Engineer: The target is the CRISPR system Cms protein Csm2 from Johnsonella ignava: MVEKKTELTELNYVDEAYKVIKSLLEKDINGNYKTDKNGNYVMKLSTSKLRKLLGMISDIYNEALRNEGKSLEDKLCAKIQYMKMHFIYEAGREPEVKKLIKKADIINKIDSIGSDKKKFISFCHYMEALVAYKKFYAPDKG

The starting binder is a nanobody: QVQLQESGGGLVQAGGSLRLSCAASGNSFSLDVKGWYRQAPGKEREFVAAIFTGGRTLYADSVKGRFTISRDNAKNTVYLQMNSLKPEDTAVYYCASLIMDYWGQGTQVTVSS

Backbone model:
Amino acid sequence: MVEKKTELTELNYVDEAYKVIKSLLEKDINGNYKTDKNGNYVMKLSTSKLRKLLGMISDIYNEALRNEGKSLEDKLCAKIQYMKMHFIYEAGREPEVKKLIKKADIINKIDSIGSDKKKFISFCHYMEALVAYKKFYAPDKG
Amino acid sequence: QVQLQESGGGLVQAGGSLRLSCAASGNSFSLDVKGWYRQAPGKEREFVAAIFTGGRTLYADSVKGRFTISRDNAKNTVYLQMNSLKPEDTAVYYCASLIMDYWGQGTQVTVSS
Repeated sequence: MVEKKTELTELNYVDEAYKVIKSLLEKDINGNYKTDKNGNYVMKLSTSKLRKLLGMISDIYNEALRNEGKSLEDKLCAKIQYMKMHFIYEAGREPEVKKLIKKADIINKIDSIGSDKKKFISFCHYMEALVAYKKFYAPDKG
Repeated sequence: QVQLQESGGGLVQAGGSLRLSCAASGNSFSLDVKGWYRQAPGKEREFVAAIFTGGRTLYADSVKGRFTISRDNAKNTVYLQMNSLKPEDTAVYYCASLIMDYWGQGTQVTVSS
């Protein structure tokens, strides 16, 4: 089992997101993945909730891409701390969000960013991949 | 609001190639996986290919090695290069903004034997 302390890079974030999503899929008592009548896997956390979490990041991500330096400006670092607080708030409200945050090690990954632009970009790509893999394997009906 | 417009479909002989384009207009959501799906008559819509914002790609097993997804950020356009086409590839191809659930109207690809 890969340790949760794996540092996100542009080389590994897709694989790390895949592992997390697979760990969140529901299993039956025999350890087999549950499927719905269409053959899709099942997950309690909805895509709309994941998309909402990712939406908070999008403006910060766009602003970070415009930053030519290797370090994030203080204004962006403050926005990232607000983002962290919102993830914690959602975890307190929604058991499914809490489970995602723990399995994906999101709080520690945010804390490891500091002012490092590349770490923030890889974190954003990781969050995108989490939502994408959820949609690929366990789409919502609708 | 984002609108997705596919183009490049048509009739092609088996073994031929086509390149599909998907232009996005409106406010972009930069952290959004773009993808292609297809739906043949009487079948469910199926995944073809996806490209993440960071450039990583995923392909359905049925198209690996034959299809290539790419993106041009300057043009806000996603492409699907389809080589070695087979009659089984005949379908309406849909471009999708997967995270935001925006879909194009589709473009018909017909591969004759």

How does it sit on the target?

Analyst: Every structure and binding effect here comes from computation, not measurement. Numbering runs sequentially along each chain, with no antibody scheme.

The nanobody lies across Csm2's helices. In CDR1, its L31 touches target L54, I57, Y61 and C124. In CDR2, its F52 rests against target V14, A129 and A132. CDR3 reaches target R51 and K135, while binder D32 and T53 hydrogen-bond to target E128.

Engineer: What's the likely effect of L58H in the binder's CDR2?

Analyst: Likely no real change in predicted binding. Leucine touches target F136. Histidine keeps that contact, reaches target Y133 and hydrogen-bonds to Y137. Binder F29 and M100 lose contacts with target G55 and R51, which may offset the gain. The starting design remains the parent.

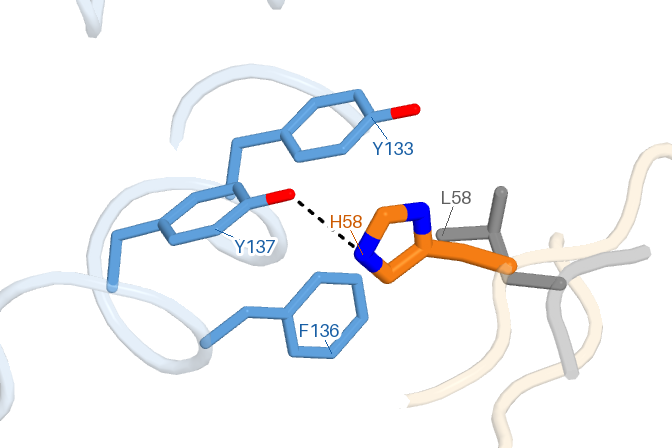
Binder L58H beside target Y133, F136 and Y137, with the old side chain gray, the new one orange and target residues blue. Each close-up shows one of several predicted models, with close polar atoms joined by dashes; some don't hold up in repeat predictions, and the text doesn't count them.

Engineer: Does the CDR1 mutant L31V bind more tightly or more loosely than the parent?

Analyst: Far more loosely, by prediction. Leucine reaches a largely hydrophobic patch of target L54, I57, Y61 and C124. The shorter valine may not fill it, though the mutant has no reliable pose to confirm that.

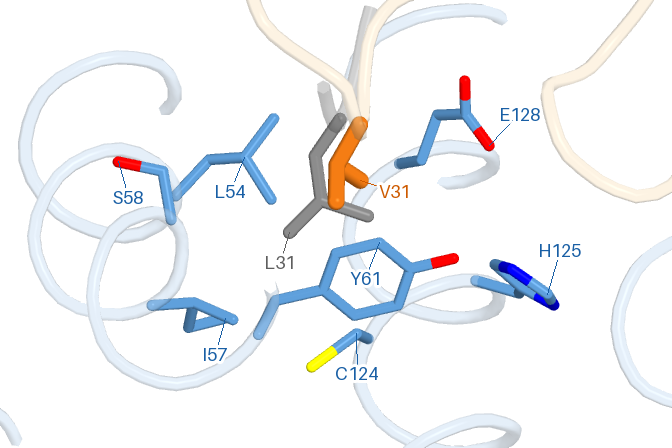
Binder L31V near target L54, I57, Y61 and C124.

Engineer: What would you anticipate from F52Y in CDR2?

Analyst: A steep decline in predicted binding. Phenylalanine lies against target V14, A129 and A132, where an added hydroxyl might lack room or a polar partner. That is inference, since the mutant cannot be placed with confidence.

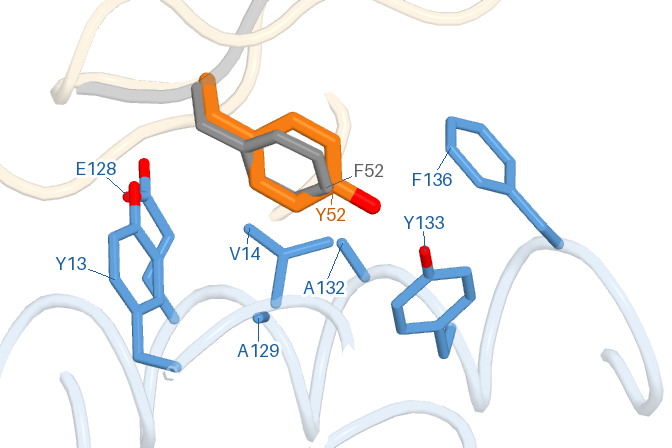
Binder F52Y near target V14, A129, A132 and Y133.

Engineer: Does L98K in CDR3 reduce affinity?

Analyst: No, predicted affinity seems steady, and the parent stays. Lysine retains the backbone hydrogen bond to target K135 and the contact with F136, and also leans against K135. Its long carbon chain probably stands in for leucine.

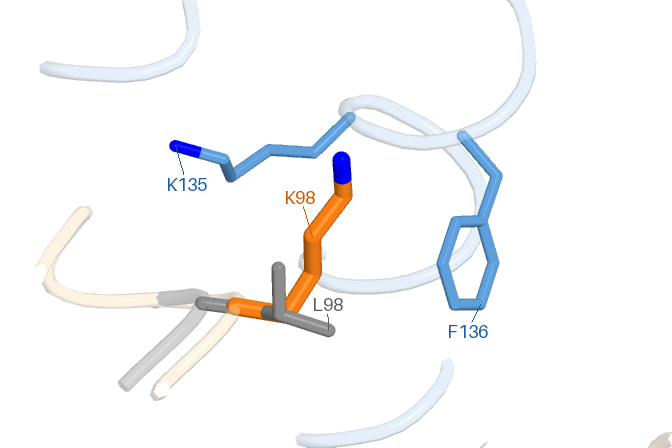
Binder L98K beside target K135 and F136.

Engineer: What's the likely effect of the neighbouring substitution, I99E?

Analyst: A loss in binding is expected. Isoleucine nestles against target R51, L54, E128 and V131. Glutamate keeps the backbone bond to R51 and some packing, but brings a negative charge close to E128, which probably repels it. Binder L58 and L98 also lose touch with target F136.

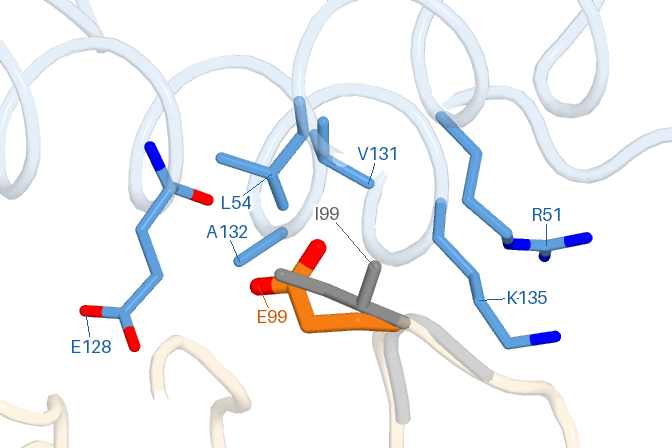
Binder I99E among target R51, L54, E128 and V131.

Engineer: Is binding tighter or looser with V33K in CDR1?

Analyst: Much looser, as modelled. Valine contacts target E128 and A132. Lysine could in principle pair with the glutamate, but may be too long for this spot. Its placement is too uncertain to tell.

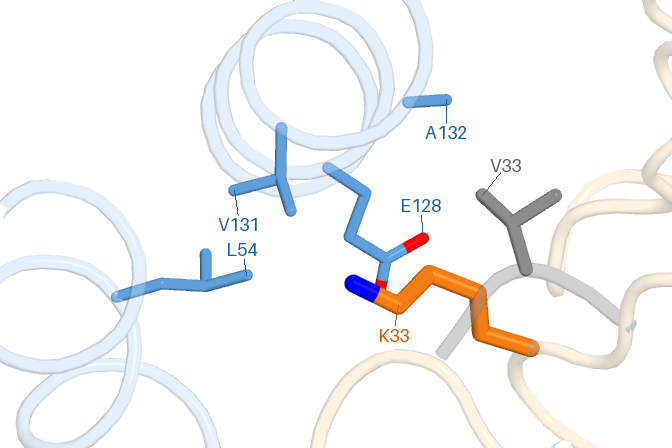
Binder V33K near target E128, V131 and A132.

Engineer: What outcome would you anticipate for binder L31I?

Analyst: A large decline in computed binding, with no dependable pose. Isoleucine matches leucine in size but, like valine, branches next to the backbone. That suggests the patch around target Y61 and C124 selects for shape as well as hydrophobicity.

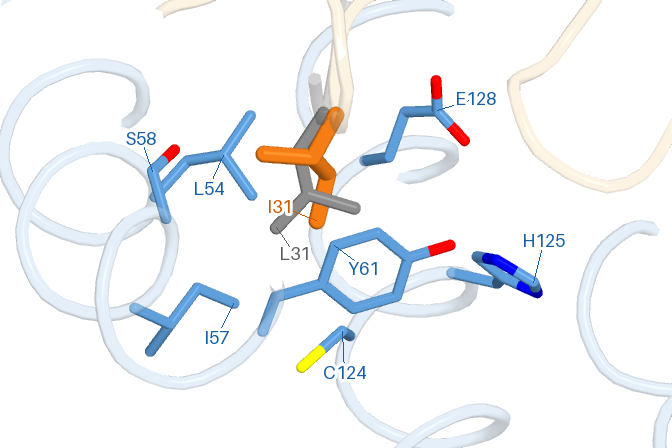
Binder L31I near target L54, I57, Y61 and C124.

Engineer: Does L98I in CDR3 reduce affinity?

Analyst: No, predicted affinity increases, and this mutant becomes the parent. Isoleucine keeps leucine's backbone bond to target K135 and contact with F136, and adds packing against K135. Binder R56 also reaches target Y13. Lysine adds K135 packing too, without benefit, so the contacts don't fully explain the gain.

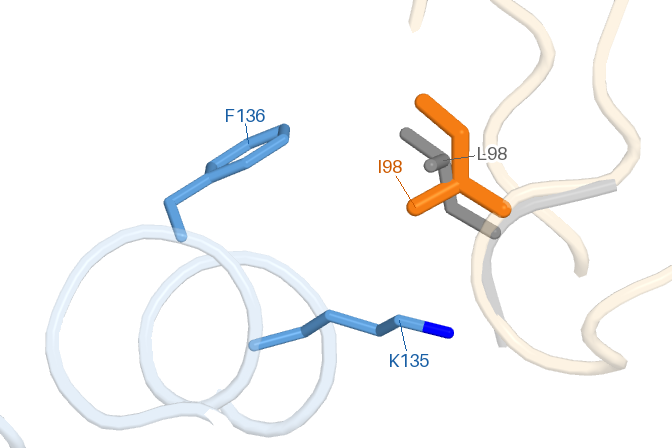
Binder L98I beside target K135 and F136.

Engineer: On the L98I parent, what's the likely effect of I99W?

Analyst: A large loss in predicted binding. Like isoleucine in this parent, tryptophan touches target L54, E128 and V131 and keeps the backbone bond to R51, so its own contacts offer no explanation. Its bulk may disturb neighbours: binder L31 loses target L54, and binder M100 loses target R51.

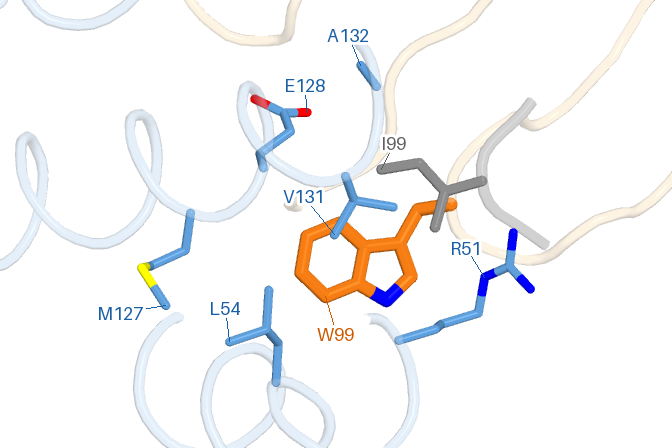
Binder I99W among target R51, L54, E128 and V131.

Engineer: Does the I99V mutant bind more tightly or more loosely?

Analyst: Far more loosely, the prediction says. Valine retains the backbone bond to target R51 and contacts with L54 and V131, but no longer reaches E128. Binder F29 and T53 also lose packing. The smaller side chain may leave the site underfilled.

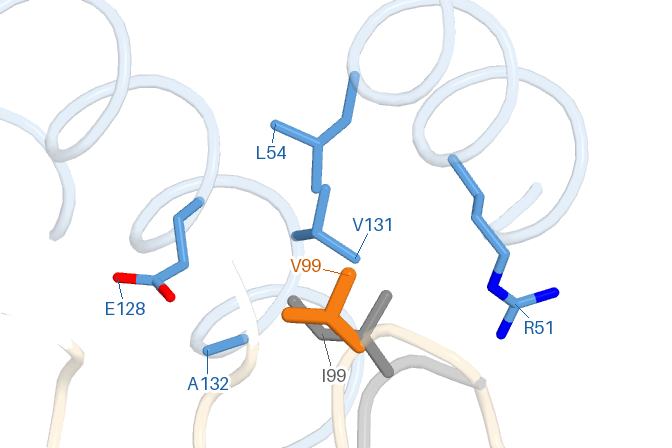
Binder I99V among target R51, L54, E128 and V131.

Engineer: What would you anticipate from L58H on this parent?

Analyst: An improvement in predicted binding, making L58H/L98I the parent. Leucine here touches target Y133 and F136. Histidine extends that packing to Y137 and hydrogen-bonds to both tyrosines. A polar ring plausibly suits these aromatic residues and their hydroxyls. The bond to Y133 is absent when L58H is made in the starting design, which may be why the outcomes differ.

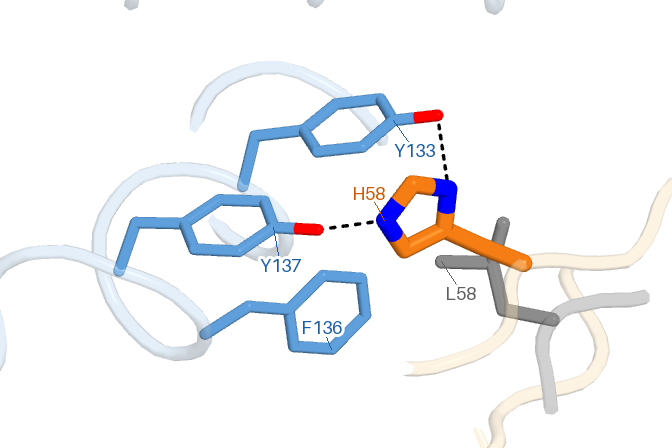
Binder L58H on the L98I parent, beside target Y133, F136 and Y137.

Engineer: With L58H/L98I in place, does I99V reduce affinity?

Analyst: Yes, computed affinity falls sharply. Isoleucine now lies against target R51, V131 and A132. Valine keeps only the V131 contact and the backbone bond to R51, again suggesting it is too small. A new salt bridge from binder R56 to target D15 apparently cannot compensate.

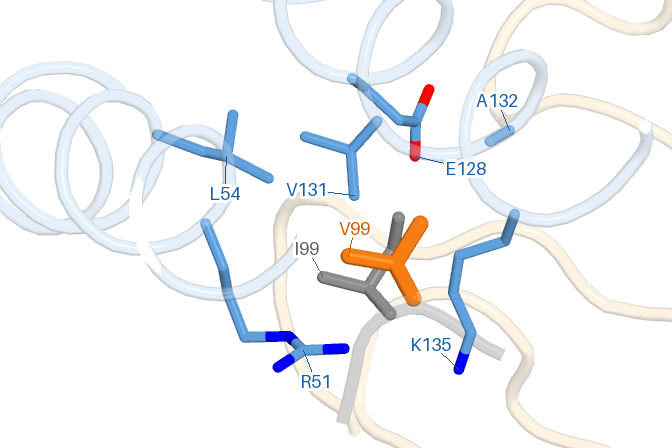
Binder I99V on the L58H/L98I parent, near target R51, V131 and A132.

Engineer: What's the likely effect of L31A in CDR1?

Analyst: A large loss in modelled binding. Leucine rests on target Y61 and C124, whereas alanine only grazes Y61 and E128. Binder S30 and D32 also lose their hydrogen bonds to target N62 and E128, so leucine may help seat the surrounding loop.

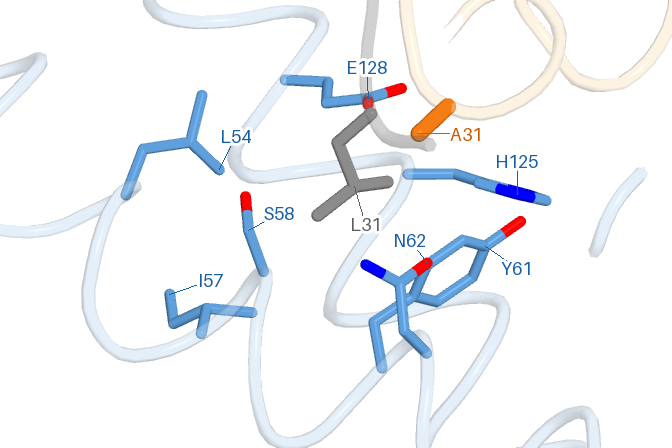
Binder L31A near target Y61, N62 and E128.

Engineer: Is binding tighter or looser with D32N in the same loop?

Analyst: Looser, by prediction. Either residue hydrogen-bonds to target E128 through its backbone, and the mutant even gains contacts elsewhere. The substitution removes a negative charge, but the contacts don't account for the decline.

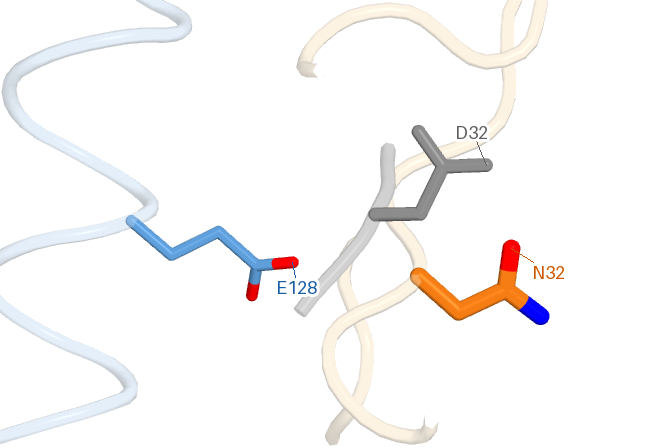
Binder D32N beside target E128.

Engineer: What would you anticipate from S30R, also in CDR1?

Analyst: A decline in expected binding. Serine touches target Y61 and hydrogen-bonds to N62. Arginine gives up both interactions and simply rests against N62, suggesting that a small polar side chain fits better.

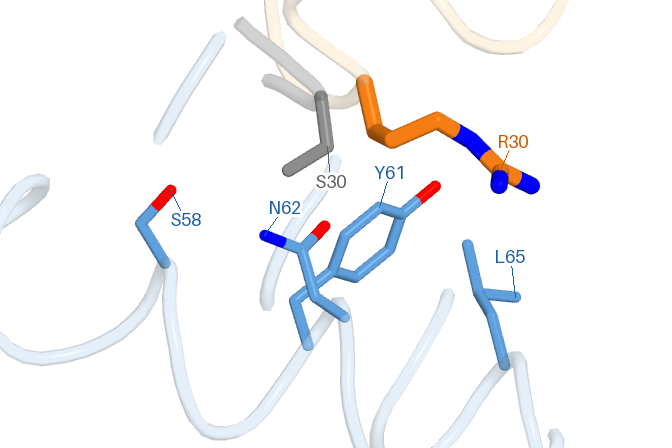
Binder S30R near target S58, Y61, N62 and L65.

Engineer: Which design comes out best overall?

Analyst: L58H/L98I, which has a confidently modelled interface and is predicted to bind far better than the start: QVQLQESGGGLVQAGGSLRLSCAASGNSFSLDVKGWYRQAPGKEREFVAAIFTGGRTHYADSVKGRFTISRDNAKNTVYLQMNSLKPEDTAVYYCASIIMDYWGQGTQVTVSS

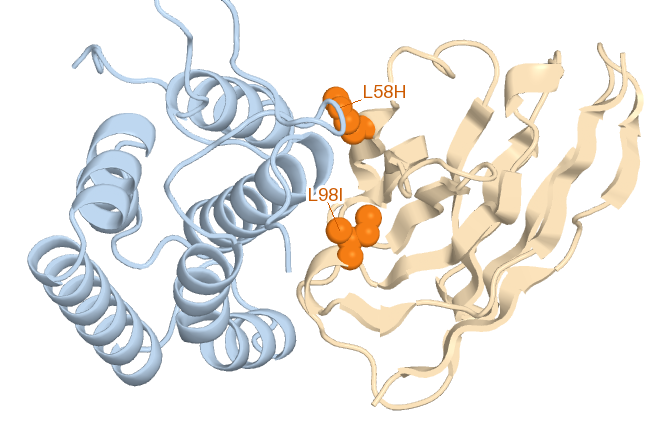
The final complex, with the target pale blue, the binder pale orange and the L58H/L98I side chains as orange spheres.

Engineer: So what does this target want from a binder?

Analyst: The predictions favor closely fitted nonpolar side chains at binder L31, V33, F52 and I99. Leucine at 31 meets target Y61 and C124, while the others gather around target A132. They also favor histidine at binder 58, facing target Y133, F136 and Y137, in combination with isoleucine at binder 98, against target K135 and F136.

Polar contacts surround that packing: binder S30 bonds to target N62, binder D32 and T53 to target E128, and binder D101 pairs with target K135. Serine at 30 and aspartate at 32 are worth keeping over arginine and asparagine.

The predictions argue against shortening binder L31 or moving its branch, adding a hydroxyl to F52, putting lysine at 33, and making I99 smaller, much bulkier or negatively charged beside target E128.